Researcher: A loop proline sits in this site on the target, a serine/threonine protein kinase from Cystobacterineae.

The target sequence is: MLPMNATRLPSLVLISCLGFGCTASGVSIRPDGGPGPQPCSEKALEAMKILQLRPGDSSSAEIDANQSHQQGITVNDGPVESYLTEDLGPLSPVTRLYGQIWTGGPNVVIRYYEARPPDGETIPICAVARLGRGGLLKKPGPRPGSAVLEFSRTGIYIVDSFR

The starting minibinder is: MSLLELAKEVLEDIDYYYRRMMRNKRRGGKRGHKDELYYKYLFYLALKAQKELLKLMSKKEIKELAKENPKKWKKYEKYFKKYIQ

Backbone model:
């Protein structure tokens, strides 16, 4: 089997929190409840430069890899696994995107830190979920730390920092 | 697994990703360019891994690595000159 685990140095620029409440990762919370600014890791910027993924490059994704073809999904603060439905540069469809969700602000915010192509290595990236120029519009969820999104799909946009 | 054995495997990966990158570069087109960039990233990642291994290996181990596959070693040794000094 190639490539081997031994040939893949960890490209781990971020350690995912599998529990809820990843604010311990150092992301501040704005007065409106949304996440504050966060830099992209040096490894993500380097990888995106080599892959020619530039700020503003876009694609689309299903937000929750475990829910498909549904109108309306409930999302919760914490880790998220999405997948691309179209190419994002060299990243093909079904590439998994790993990130975090914040539901506490005016819109749902999703920031993605890693991509894993089918049968491929995990790659550090920086991308956000957006629909058009706005964030992800939400309705109140069934509990604190949750929100309902009208669509299961989102645009994915490469960024060079999280604002 | 020993550092030498690991370095042998990484050398094979360096050559594999390089050949894939170059094949896709010659193929061209939109898909060729996308696949070239993917293998270019993996090639650089493998080079980075090898550099770290060479820092940890003795001169004897590095000589043994070079003798194991002299053609592949010679093909890529330019990327490692400051680490094998």
């Amino acid at each position: 089997m190639l490539p081997m685990n031994a040939t893949r140095l960890p490209s781990l620029v971020l350690i995912s929190c599998l529990g809820f409440g990843c604010t311990a990762s150092g992301v501040s919370i704005r007065p409106d409840g949304g996440p504050g600014p966060q830099p992209c890791s040096e490894k993500a910027l380097e990888a995106m430069k080599i892959l020619q993924l530039r700020p503003g490059d876009s694609s689309s994704a299903e937000i929750d890899a475990n829910q498909s073809h549904q109108q309306g999904i409930t999302v919760n603060d914490g880790p998220v696994e999405s997948y691309l439905t179209e190419d994002l540069g060299p990243l093909s469809p079904v590439t998994r995107l790993y990130g975090q969700i914040w539901t506490g602000g005016p819109n749902v915010v999703i920031r993605y830190y890693e991509a894993r192509p089918p049968d491929g290595e995990t790659i550090p990236i920086c991308a956000v979920a957006r629909l058009g120029r706005g964030g992800l519009l939400k309705k109140p969820g069934p509990r604190p730390g949750s929100a309902v999104l009208e669509f299961s799909r989102t645009g994915i946009y490469i960024v060079d920092s999280f604002r | 697994m020993s550092l030498l054995e690991l370095a042998k495997e990484v050398l094979e990966d360096i050559d594999y990703y390089y050949r894939r990158m170059m094949r896709n570069k010659r193929r061209g087109g939109k898909r060729g360019h996308k696949d070239e960039l993917y293998y270019k990233y993996l090639f650089y990642l493998a080079l980075k891994a090898q550099k770290e291994l060479l820092k940890l290996m003795s001169k004897k181990e590095i000589k043994e690595l070079a003798k194991e596959n002299p053609k592949k070693w010679k093909k890529y040794e330019k990327y490692f000159k400051k680490y094998i000094q």

How do they meet?

Modeller: That proline, Pro90, lies against Lys34 and Leu37 of the binder's second helix. Along that helix, Tyr41 covers the target's Ala47, Ile50, Leu51 and Ile123, and His33 hydrogen-bonds to its Gln52. Binder Arg31 and Lys34 form salt bridges with target Asp87, as binder Lys48 does with Glu46. These structures, and every verdict on whether a change helps, harms or preserves binding, are computed rather than measured. Each mutant is made from, and compared with, the best design so far, called the reference.

Researcher: What happens with phenylalanine in place of the binder's Tyr17?

Modeller: Predicted affinity holds steady, so the reference stays. Tyr17, in the first helix, only grazes target Glu121, and phenylalanine has no lasting contact. The binder shifts and its Lys34 leaves target Gly89, but the tyrosine hydroxyl appears dispensable.

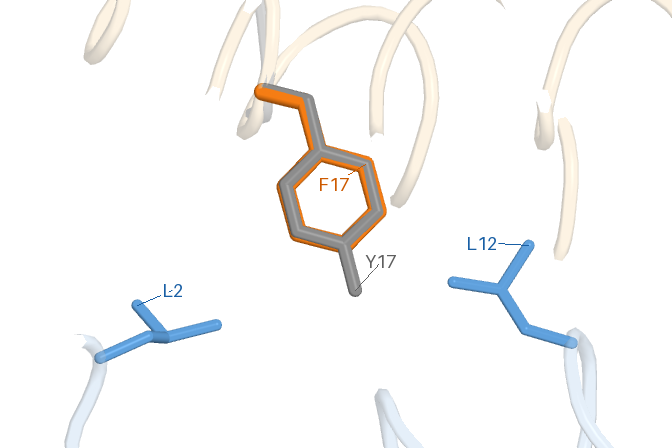
Phenylalanine (orange) in place of Tyr17 (gray), with the old binder laid onto the new pose and target Leu2 and Leu12 in blue. These views use one predicted model apiece and draw its polar contacts as dashes; the text counts only contacts that most of the models share.

Researcher: And proline in place of Lys34?

Modeller: That is a large predicted loss. The lysine pairs with target Asp87 and rests against Gly89 and Pro90, whereas the mutant cannot be placed reliably on the target. Proline removes the charge and lacks a backbone amide hydrogen, so it may also distort the second helix.

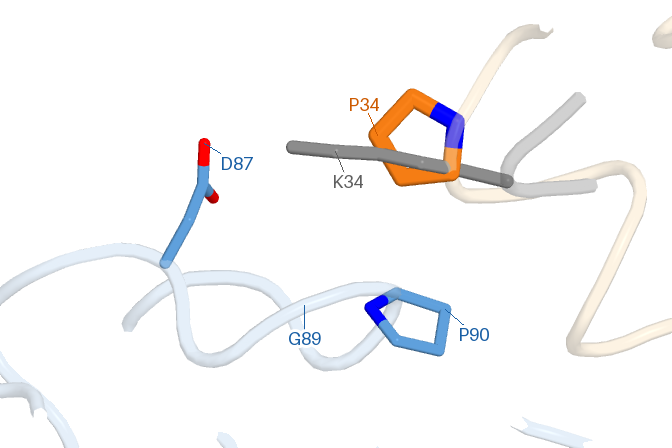
Proline in place of Lys34, with target Asp87, Gly89 and Pro90.

Researcher: What about serine in place of both Val10 and Ala49?

Modeller: This mutant is expected to be a weaker binder. Val10, in the first helix, has no stable target contact, and Ala49, in the second, just brushes target Leu9. The mutant's placement is uncertain. Serine may make the helices less stable, but neither change can be blamed individually.

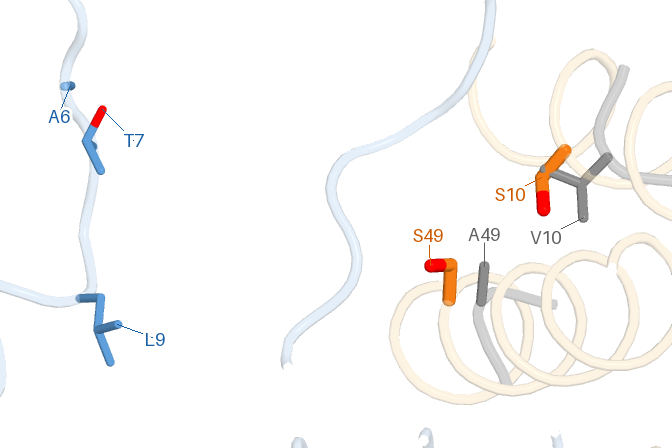
Serines in place of Val10 and Ala49, with target Ala6, Thr7 and Leu9.

Researcher: How does valine in place of Lys34 fare?

Modeller: Predicted affinity falls sharply, and no dependable binding arrangement emerges. Valine cannot reproduce the lysine's salt bridge to target Asp87. Its branched, nonpolar side chain offers no hydrogen bond either, which may make it a poor partner for the loop at Gly89 and Pro90.

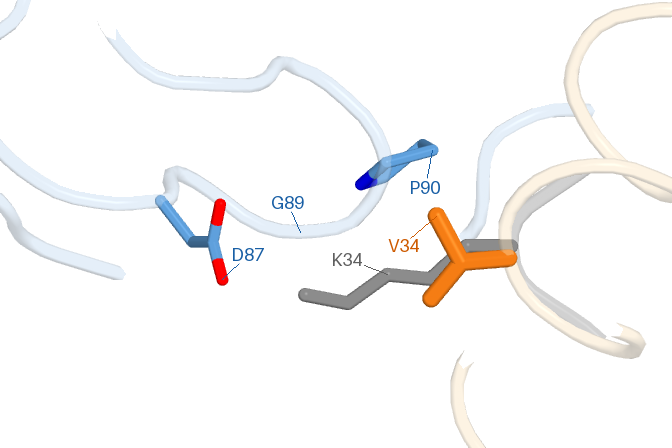
Valine in place of Lys34, with target Asp87, Gly89 and Pro90.

Researcher: And asparagine in place of Lys34?

Modeller: Predicted affinity rises, and this mutant becomes the reference. The salt bridge to target Asp87 goes, but as the binder shifts, Asn34 hydrogen-bonds to the backbone of Gly89 while staying against Gly89 and Pro90. Glycine leaves its backbone accessible, and a short amide seems to suit that spot better than a long, flexible lysine.

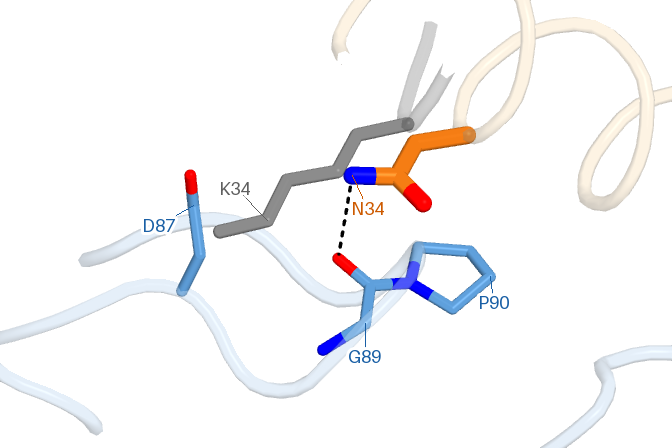
Asparagine in place of Lys34, with target Asp87, Gly89 and Pro90.

Researcher: What of aspartate in place of Glu9, together with leucine in place of Val10?

Modeller: The prediction is essentially unchanged, and neither is kept. These first-helix positions have no persistent target contact before or after. Both changes also conserve the chemistry, acid for acid and hydrophobic for hydrophobic, which may be why they are tolerated.

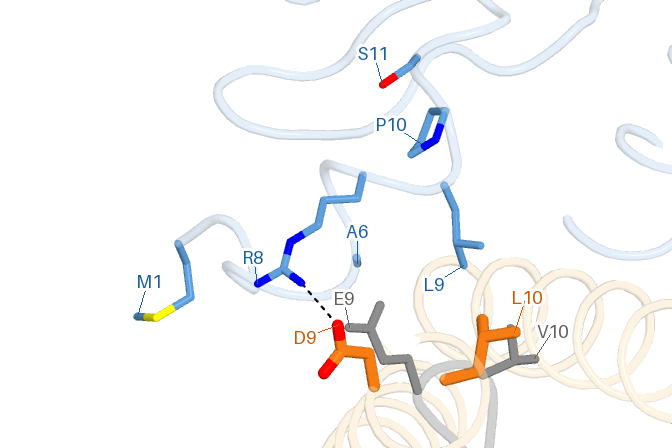
Aspartate in place of Glu9 and leucine in place of Val10, with target residues including Arg8, Leu9 and Pro10.

Researcher: What does arginine in place of Lys30 do?

Modeller: It leaves predicted affinity about level, so the reference retains lysine. Both side chains are positively charged, and neither engages the target steadily from this position in the second helix.

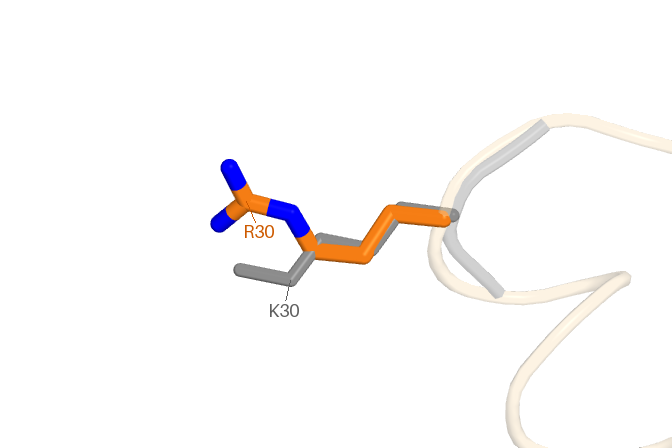
Arginine in place of Lys30, with no target residue close enough to draw.

Researcher: How about isoleucine in place of Tyr41, with histidine in place of Lys48?

Modeller: The pair is far inferior by the score. In the reference, Tyr41 spans target Ala47, Ile50, Leu51 and Ile123, while Lys48 only skims Glu46. The mutant has no trustworthy placement. Losing the broad aromatic ring over that hydrophobic patch is a plausible cause, although the two changes are not separated.

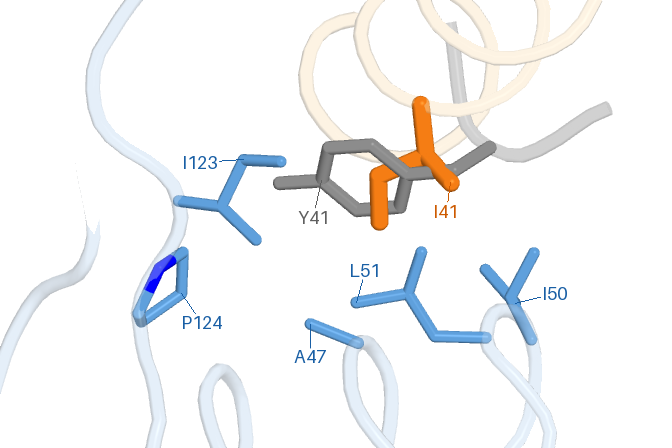
Isoleucine in place of Tyr41, with target Ala47, Ile50, Leu51, Ile123 and Pro124.

Researcher: And alanine in place of Leu56?

Modeller: There is no clear predicted gain or loss, and the reference stands. Position 56 lies farther along the second helix than the main contact residues, and neither leucine nor the smaller alanine holds on to the target.

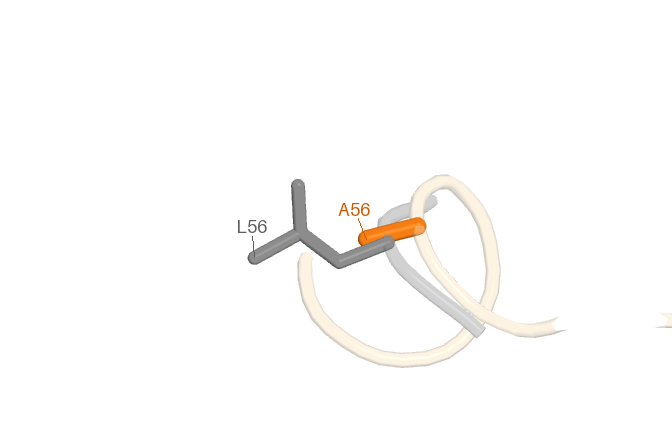
Alanine in place of Leu56, with no target residue near enough to show.

Researcher: What comes of tryptophan in place of Val10 and alanine in place of Tyr17?

Modeller: Together they are predicted to diminish binding, so both are dropped. Neither position has a lasting target contact before or after. The binder moves, and its Lys48 even gains a salt bridge with target Glu46, so the contacts do not explain the loss. Redistributing so much bulk on the first helix might disturb the binder's own packing.

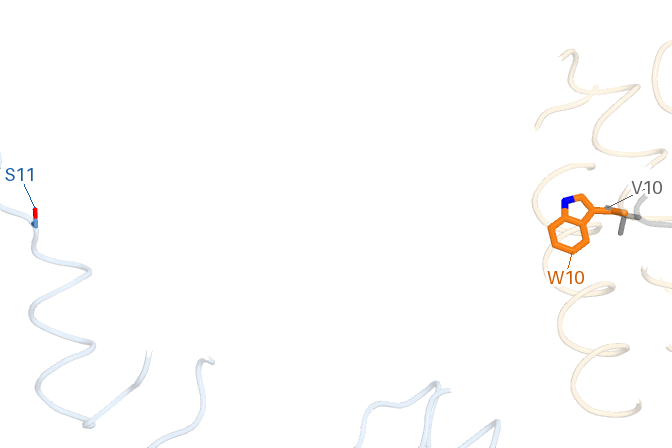
Tryptophan in place of Val10, with target Ser11.

Researcher: What about arginine in place of Lys30, combined with methionine in place of Tyr38?

Modeller: This is a predicted gain, and both changes enter the reference. Tyr38, in the second helix, touches target Ile123, whereas Met38 reaches Leu51 and Pro90 as well. The binder shifts, losing the packing of its Asn34 against target Gly89 and of its Leu42 against Glu121. Arg30 still has no stable contact and is neutral alone, which points to methionine. Its flexible, nonpolar chain probably follows this hydrophobic surface better than a rigid ring.

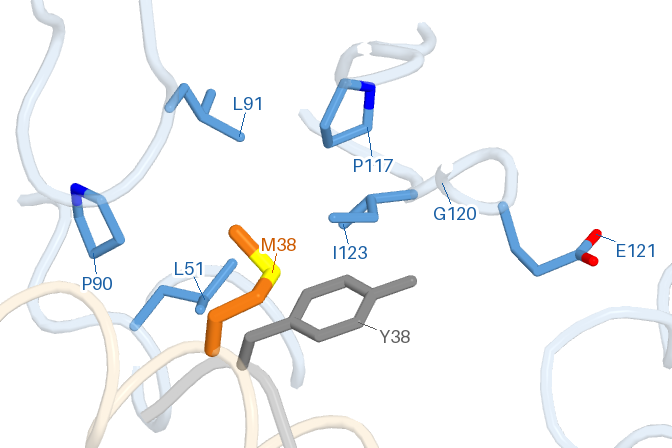
Methionine in place of Tyr38, with target residues including Leu51, Pro90 and Ile123.

Researcher: On this reference, what does alanine in place of Leu56 do?

Modeller: Here it is predicted to boost binding, and it is carried forward. The binder's position changes, yet neither residue contacts the target steadily, so the contacts leave the gain unexplained. The same change is neutral on the earlier reference, suggesting that its effect depends on the rest of the sequence.

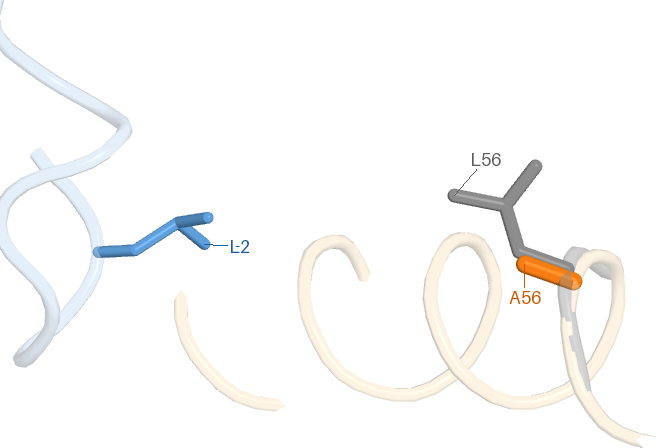
Alanine in place of Leu56, with target Leu2.

Researcher: And glutamine in place of Asn34?

Modeller: Predicted affinity falls steeply, so asparagine stays. Asn34 hydrogen-bonds to the backbone of target Gly89 and leans on Pro90, while the mutant cannot be positioned with confidence. Glutamine carries the same amide on a chain longer by a methylene, so reach and geometry seem to matter as well as polarity.

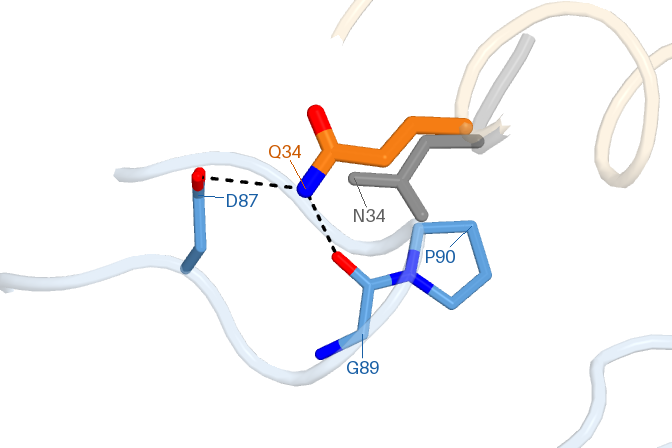
Glutamine in place of Asn34, with target Asp87, Gly89 and Pro90.

Researcher: How do proline in place of Leu37 and phenylalanine in place of Leu42 fare?

Modeller: That mutant is expected to be a much weaker binder. Leu37 nestles against target Leu51, Gln52 and Pro90, while Leu42 hardly reaches Glu121. No reliable complex emerges after the changes. Proline could both remove that packing and kink the second helix, though phenylalanine may contribute too.

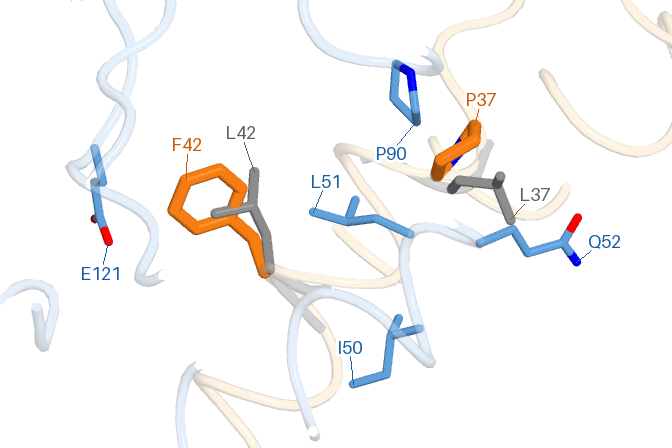
Proline in place of Leu37 and phenylalanine in place of Leu42, laid onto the earlier design's pose, with target Ile50, Leu51, Gln52, Pro90 and Glu121.

Researcher: What happens with tyrosine in place of Met38?

Modeller: The reversal is inferior by the score, and methionine remains. Tyrosine keeps target Ile123 and picks up Pro117, but gives up Leu51 and Pro90. As the binder shifts, its Asn34 again rests against target Gly89, and its Tyr44 loses a hydrogen bond to Glu46. This mutant isolates position 38 and supports the idea that methionine fits the patch better.

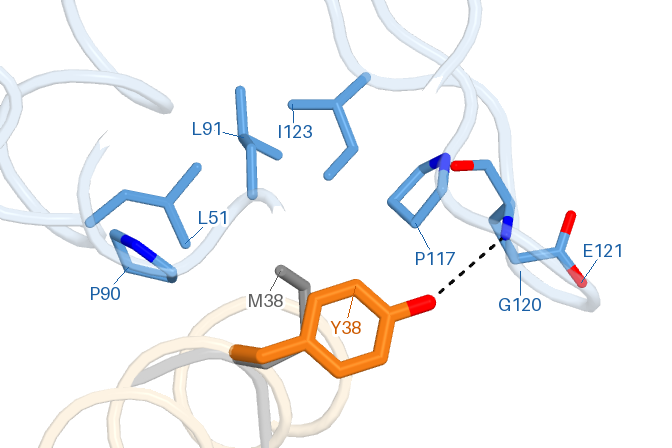
Tyrosine in place of Met38, with target residues including Leu51, Pro90, Pro117 and Ile123.

Researcher: And asparagine in place of Asp13, with glutamine in place of Tyr41?

Modeller: The result is a large predicted loss. Asp13, in the first helix, has no steady partner on the target, whereas Tyr41 covers target Ala47, Ile50, Leu51 and Ile123. The mutant's binding position is unresolved. Polar glutamine probably replaces the ring poorly, but as with isoleucine at this position, an accompanying change prevents firm attribution.

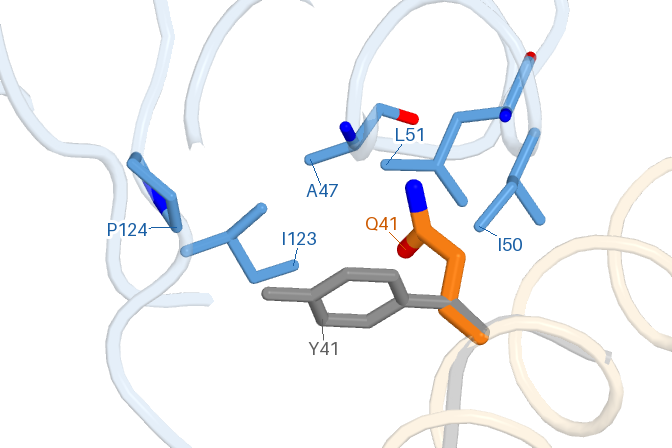
Glutamine in place of Tyr41, laid onto the earlier design's pose, with target Ala47, Ile50, Leu51, Ile123 and Pro124.

Researcher: Which design is best overall?

Modeller: The one with arginine in place of Lys30, asparagine in place of Lys34, methionine in place of Tyr38 and alanine in place of Leu56. It is far superior to the start by the score, and its interface is predicted with moderate confidence.

Its sequence is: MSLLELAKEVLEDIDYYYRRMMRNKRRGGRRGHNDELMYKYLFYLALKAQKELLKAMSKKEIKELAKENPKKWKKYEKYFKKYIQ

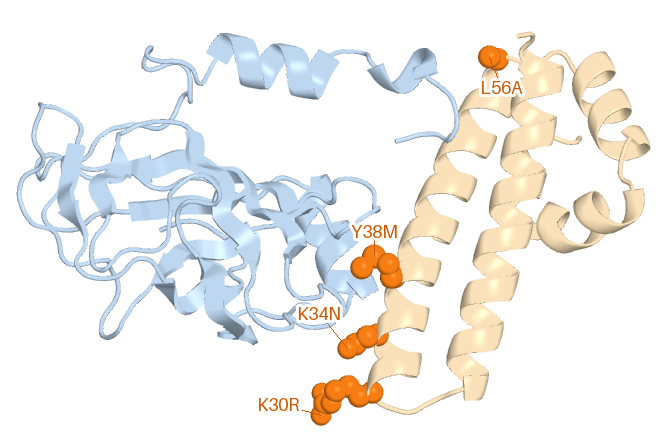
The final complex, with the target pale blue, the binder pale orange and side chains that differ from the start as orange spheres.

Researcher: So what does this target want from a binder?

Modeller: The predictions favor a helix that lays hydrophobic side chains across the target's Ile50, Leu51, Pro90 and Ile123. On the binder, that means leucine at 37, flexible methionine at 38 and probably an aromatic ring at 41, with Lys40 and Tyr44 also resting against target Ile50.

Polar contacts border this patch. At binder position 34, the favored residue is asparagine, whose short amide can meet the backbone of target Gly89. Binder His33 hydrogen-bonds to target Gln52, while Tyr44 and Lys48 engage target Glu46 through a hydrogen bond and a salt bridge, although no mutant isolates their contributions.

The predictions argue against proline, valine or glutamine at 34 and against returning to tyrosine at 38. Less directly, the paired changes warn against proline at 37, smaller side chains at 41, serines at 10 and 49, and large size changes in the first helix. Conservative changes away from the interface appear to be tolerated.